Side-Chain Replacements in a Nanobody Against a Bacterial Phosphoesterase

The target is a bacterial phosphoesterase, or possibly one domain of it: MASVDYNRSLGASTQSGWAGPAAPSRQAHRTEQGDPHPVPSTIGLISDTHGLLRASAMRALEGVALIVHAGDVGNRDVLFELAALAPVHAVHGNVDDPHVPELAGHRWLSVEGWRVHVSHGHEVGRPSPALLLRRYPEAGLLVFGHTHRAVVHREGARLVVNPGAAGPRRFDVTPSVARVTLSPGQAEVEIVPID

The starting nanobody, numbered sequentially rather than by an antibody scheme, is: QVQLQESGGGLVQAGGSLRLSCAVSGSISSFTIMDWYRQAPGKQRELVASLYSSGDTYYADSVKGRFTITRDNAKNTVYLQMNSLKPEDTAVYYCHARRYRGGLVLTPLDYWGQGTQVTVSS

All structures and binding effects described here are predicted by computation, and none has been measured.

The first candidate carries Y52R. In the starting design, Tyr52 of the nanobody's CDR2 loop rests against Ala55 and Met58 on a target helix. The mutant looks like a large step backward in predicted binding. The model cannot place it on the target with confidence, so there are no new contacts to inspect. A flexible, charged arginine is probably a poor substitute for an aromatic ring on this nonpolar patch, especially with the target's Arg59 nearby. The starting design remains the current lead.

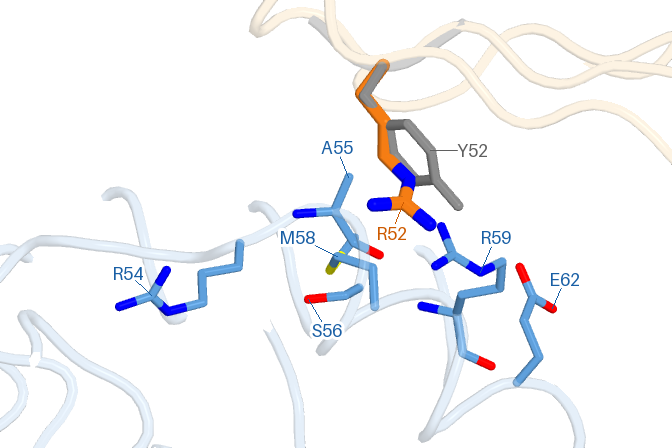
Y52R laid onto the earlier pose near target Ala55, Met58, Arg59 and Glu62, with the old side chain gray, the new one orange and target residues blue. These views use one predicted model apiece and draw its polar contacts as dashes; the discussion ignores those that don't recur across predictions.

The replacement D110Q changes Asp110 in CDR3, a residue with no consistent contact with the target. Here the prediction is that binding goes up. Gln110 forms no lasting contact either, so the contacts do not explain the gain. Removing a negative charge might help near the target's acidic residues, or it might alter how the loop sits. D110Q is carried forward in the new lead.

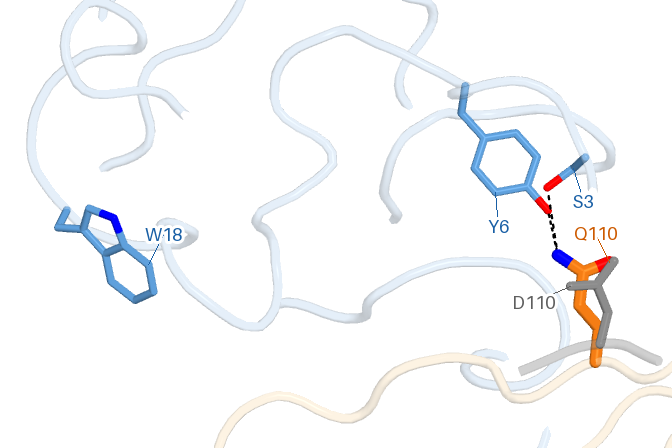
Position 110 in D110Q, shown with target Ser3, Tyr6 and Trp18.

In Y100I, isoleucine takes the place of CDR3 Tyr100, which lies against Phe80 and Ala83 on a second target helix. This variant is expected to lose affinity. Ile100 touches the same residues, but the nanobody shifts and its Leu106 picks up packing against target Val88. A branched aliphatic group probably covers this surface less well than a flat ring, even though its partners are unchanged. Tyr100 stays.

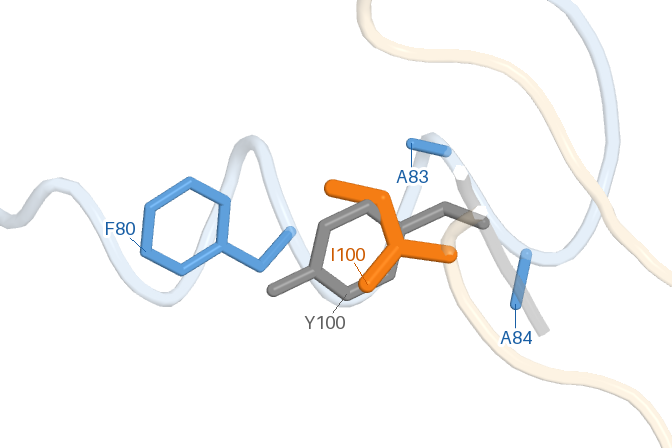
Y100I beside target Phe80, Ala83 and Ala84.

The next candidate, R98Y, alters CDR3 Arg98, which forms a salt bridge with Glu62 in a target loop. Its modelled binding falls far below that of the current lead. No reliable arrangement of the complex emerges. Tyrosine can donate a hydrogen bond but has no positive charge to offer the glutamate, and losing that pairing is the likely cause. The replacement is dropped.

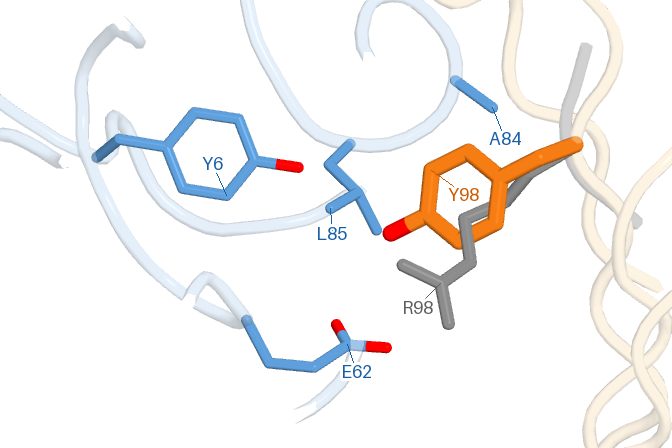
R98Y superimposed on the earlier pose, with target Tyr6, Glu62, Ala84 and Leu85.

Y52F removes only the hydroxyl group of the nanobody's Tyr52. In the current lead, this residue donates a hydrogen bond to target Glu62 as well as touching Ala55 and Met58. For predicted binding, the change is very harmful. Phe52 keeps the contact with Met58 but loses both Ala55 and the hydrogen bond. Taken with Y52R, this suggests that the site wants a ring with a polar tip, although the hydrogen bond does not appear in every model containing Tyr52. The tyrosine is retained.

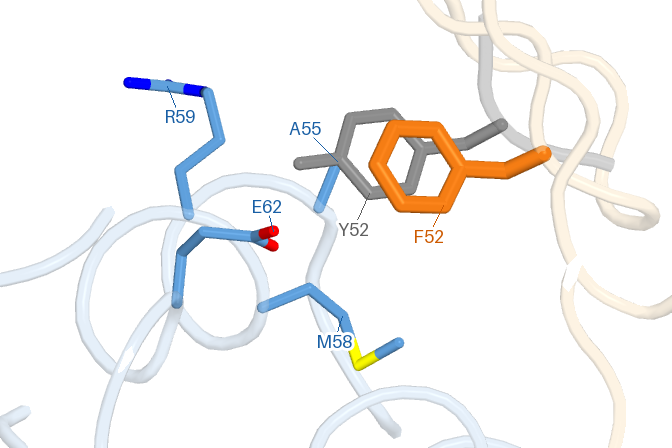
Y52F among target Ala55, Met58, Arg59 and Glu62.

With R98T, a small polar residue replaces the nanobody arginine that pairs with target Glu62. The computed result is a major setback. As with tyrosine, the model finds no dependable pose. Threonine is short and neutral, so excess bulk cannot be the common explanation, and the missing charge becomes more plausible. The lead is unchanged.

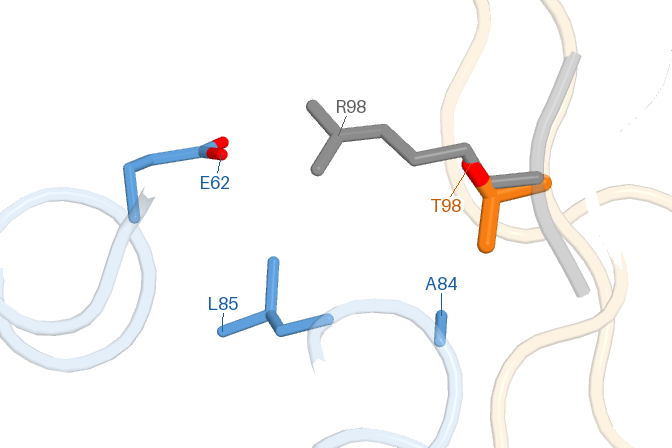
R98T overlaid on the earlier pose near target Glu62, Ala84 and Leu85.

L104P acts on CDR3 Leu104, which only grazes Pro101, Glu102 and Arg107 of the target. The prediction for this candidate is stronger binding. The nanobody settles into a different position, and Pro104 has no steady partner in this model. Proline may restrain the loop usefully, or the design may benefit from shedding a large nonpolar side chain that had little to pack against. L104P joins D110Q in the current lead.

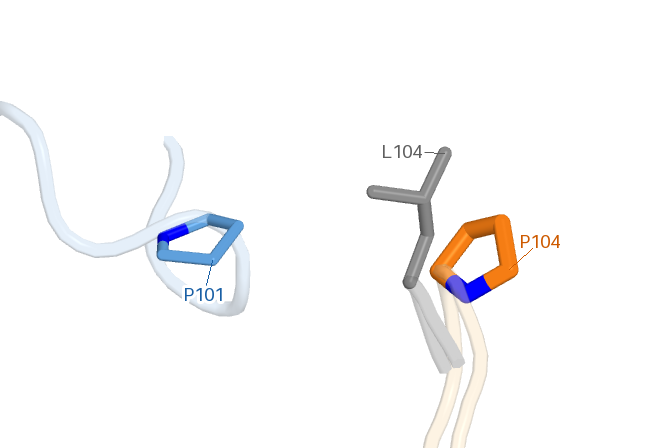
L104P with target Pro101.

In CDR1, T32K replaces Thr32, which sits against Glu81 and Ala84 on the target's second contact helix. The variant is predicted to gain affinity. Lys32 keeps those contacts and also reaches Phe80. The pose adjusts, bringing the nanobody's Ile33 against target Leu85 and letting its Ser53 hydrogen-bond to Glu81. The long hydrocarbon stem of lysine probably covers more of the helix, while its charge suits the neighboring glutamate, though this model shows no salt bridge between them. T32K is added to the lead.

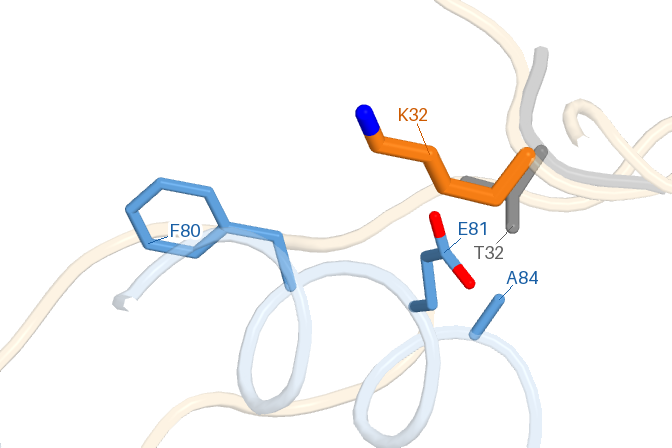
T32K alongside target Phe80, Glu81 and Ala84.

P104A changes the nanobody's Pro104, whose backbone, in the lead containing Lys32, accepts a hydrogen bond from target Arg107. Modelled binding parallels that of the current lead. The pose moves and Ala104 holds no regular contact, so that hydrogen bond seems dispensable. Since alanine serves about as well as proline, the earlier gain may owe more to removing leucine than to stiffening the loop. The lead keeps Pro104.

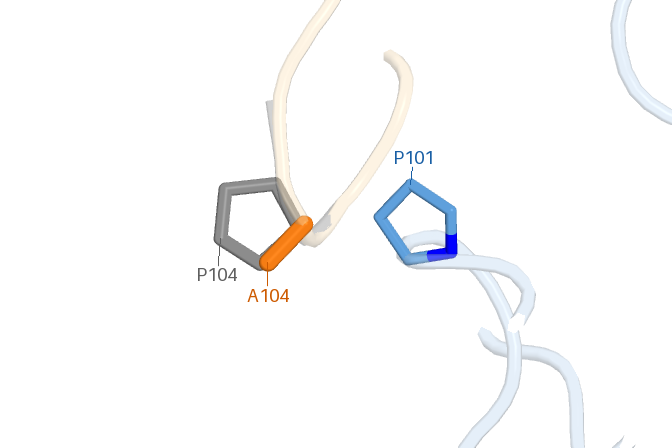
P104A near target Pro101, with the previous binder laid onto the new pose.

R98F puts a nonpolar ring in place of the nanobody's Arg98, the salt-bridge partner of target Glu62. The computed effect on binding is severely damaging. Again the complex cannot be modelled with confidence. Phenylalanine offers the glutamate neither charge nor a hydrogen bond, and the gains made elsewhere evidently do not compensate. Arg98 remains.

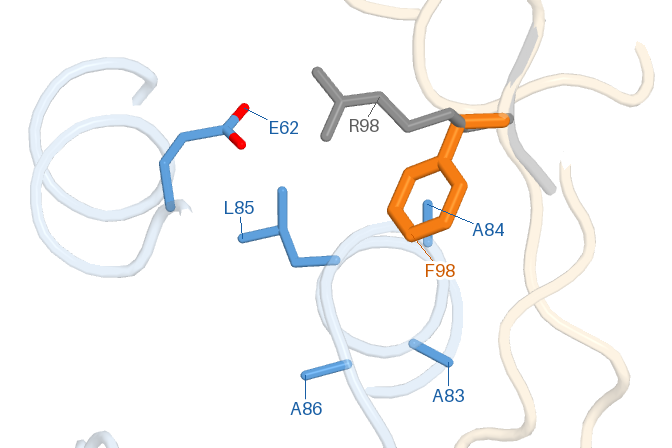
R98F placed on the earlier pose, with target Glu62 and the stretch from Ala83 to Ala86.

The candidate P108S alters CDR3 Pro108, which nestles against target Ala84, Leu85, Ala86 and Pro87, where the helix runs into a loop. It looks like a step backward for predicted affinity. Ser108 touches only Ala84 and Ala86, and the nanobody's Thr107 loses its contact with Pro87. A new salt bridge between nanobody Lys32 and target Glu81 is not enough to offset the change. The proline ring probably both fills this nonpolar corner and holds its neighbor in place, so it is kept.

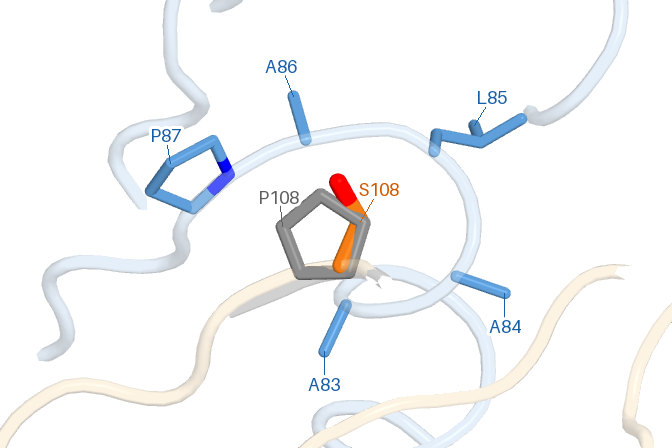
P108S against the target segment from Ala83 to Pro87.

T107R lengthens and charges the nanobody's Thr107, which leans on target Pro87. The forecast for binding is flat. The pose shifts, and the new arginine only brushes target Ala83 and Pro87. Trading the threonine contact for these glancing ones at no evident cost suggests a tolerant position at the rim of the interface. The lead keeps Thr107.

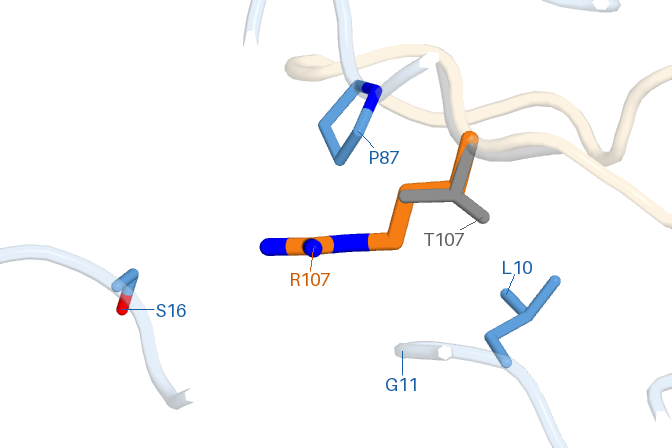
T107R with target Leu10, Gly11, Ser16 and Pro87, the previous binder superimposed on the new pose.

In CDR2, S53N replaces Ser53, the nanobody residue that hydrogen-bonds to target Glu81. This variant is expected to keep the affinity of the current lead. Asn53 preserves the bond and adds some packing against the same glutamate. Either small hydrogen-bond donor appears adequate, with the extra contact contributing little. Ser53 stays in the lead.

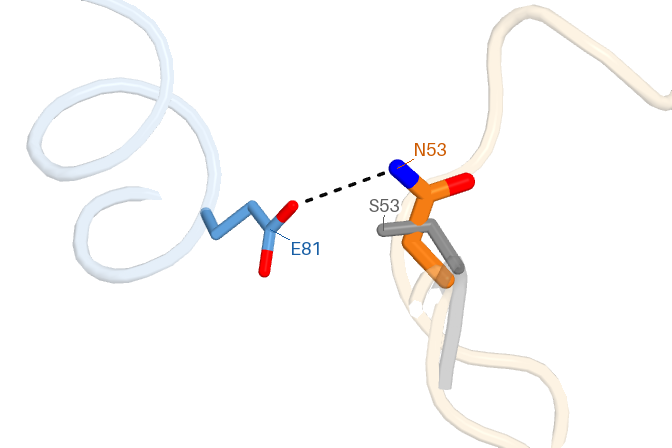
S53N next to target Glu81.

R98Q exchanges the nanobody arginine that bridges to target Glu62 for a fairly long, neutral polar residue. Its predicted binding is far weaker than the current lead's. This time a pose is obtained, though a shifted one, with Gln98 lying against target Ala84 and the nanobody's Tyr52 hydrogen-bonding to Glu62. That neutral bond evidently cannot stand in for the salt bridge. Tyrosine, threonine, phenylalanine and glutamine differ widely in size and polarity, yet all lack a positive charge, which is the simplest explanation for their shared result. Arg98 is retained.

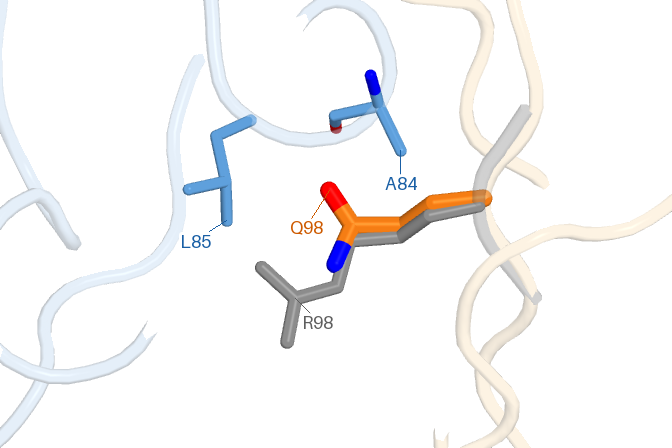
R98Q near target Ala84 and Leu85, with the previous binder overlaid on the new pose.

L106R changes CDR3 Leu106, whose side chain contacts target Leu79, Phe80, Ala83 and Glu102 while its backbone hydrogen-bonds to that of Val88 in a target strand. In the model, the replacement is inconsequential for binding. The pose shifts, and Arg106 gives up Leu79, Ala83 and the backbone bond. It still touches Phe80 and forms a salt bridge with Glu102, but it also approaches the like-charged target Arg76. Elsewhere, nanobody Asp56 gains a hydrogen bond to the backbone of target Ala55. The gains and losses probably cancel, and the lead keeps Leu106.

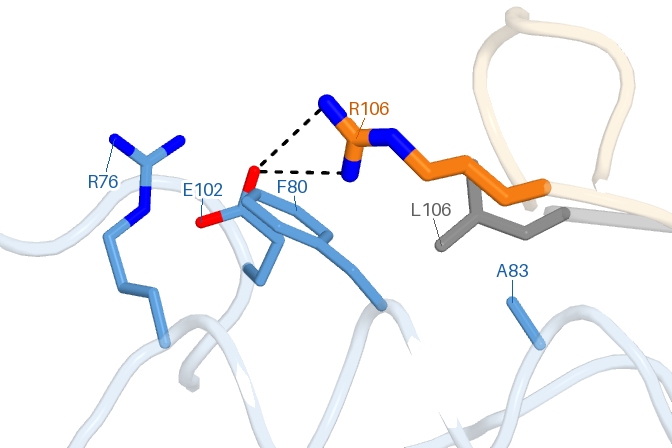
L106R among target Arg76, Phe80, Ala83 and Glu102, with the previous binder laid onto the new pose.

Y58I replaces CDR2 Tyr58, which lies along target Arg59. In terms of predicted binding, it looks like a wash. Ile58 maintains that contact. The nanobody's Lys32 gains a salt bridge to target Glu81 and its Tyr52 a hydrogen bond to Glu62, while its Pro108 loses touch with Leu85. Unlike position 100, this site appears to accept an aliphatic group as readily as a ring. The lead is unchanged.

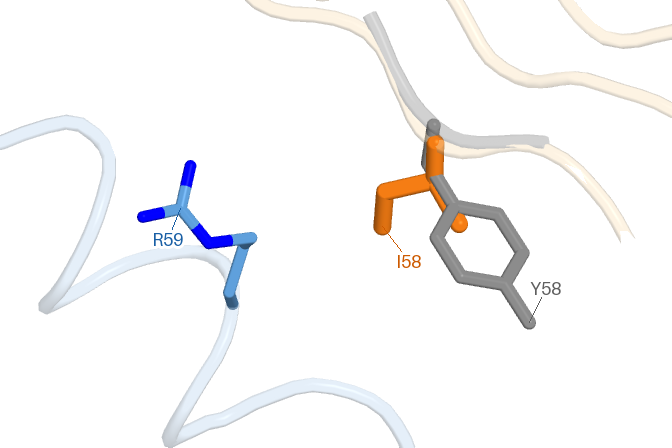
Y58I beside target Arg59, with the previous binder superimposed on the new pose.

The best design overall combines D110Q, L104P and T32K. It is predicted to bind far better than the starting nanobody, and its interface is modelled with confidence. Its sequence is: QVQLQESGGGLVQAGGSLRLSCAVSGSISSFKIMDWYRQAPGKQRELVASLYSSGDTYYADSVKGRFTITRDNAKNTVYLQMNSLKPEDTAVYYCHARRYRGGPVLTPLQYWGQGTQVTVSS

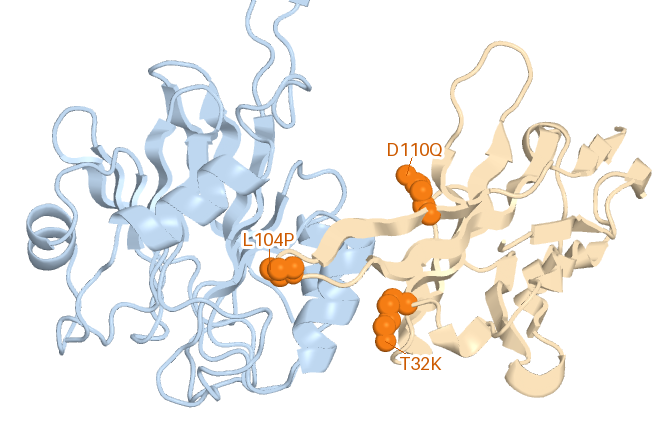
The whole final complex, with the target pale blue, the nanobody pale orange and the side chains that differ from the start as orange spheres.

The predictions favor a binder that covers the nonpolar faces of the target's two contact helices while supplying partners for Glu62 and Glu81. The strongest preferences are for arginine at nanobody position 98, paired with target Glu62, and tyrosine at 52, lying over target Ala55 and Met58. Along the second helix and the loop after it, the models favor an aromatic ring at nanobody position 100, a long, positively charged lysine at 32 and proline at 108.

Other nanobody positions allow more freedom in the predictions. Serine or asparagine serves at 53, tyrosine or isoleucine at 58, and arginine is tolerated at 106 and 107. At the periphery, a compact residue is favored at 104 and neutral glutamine over aspartate at 110. The changes to avoid are those that neutralize position 98, remove the ring or hydroxyl at 52, or trade the rings at 100 and 108 for smaller side chains.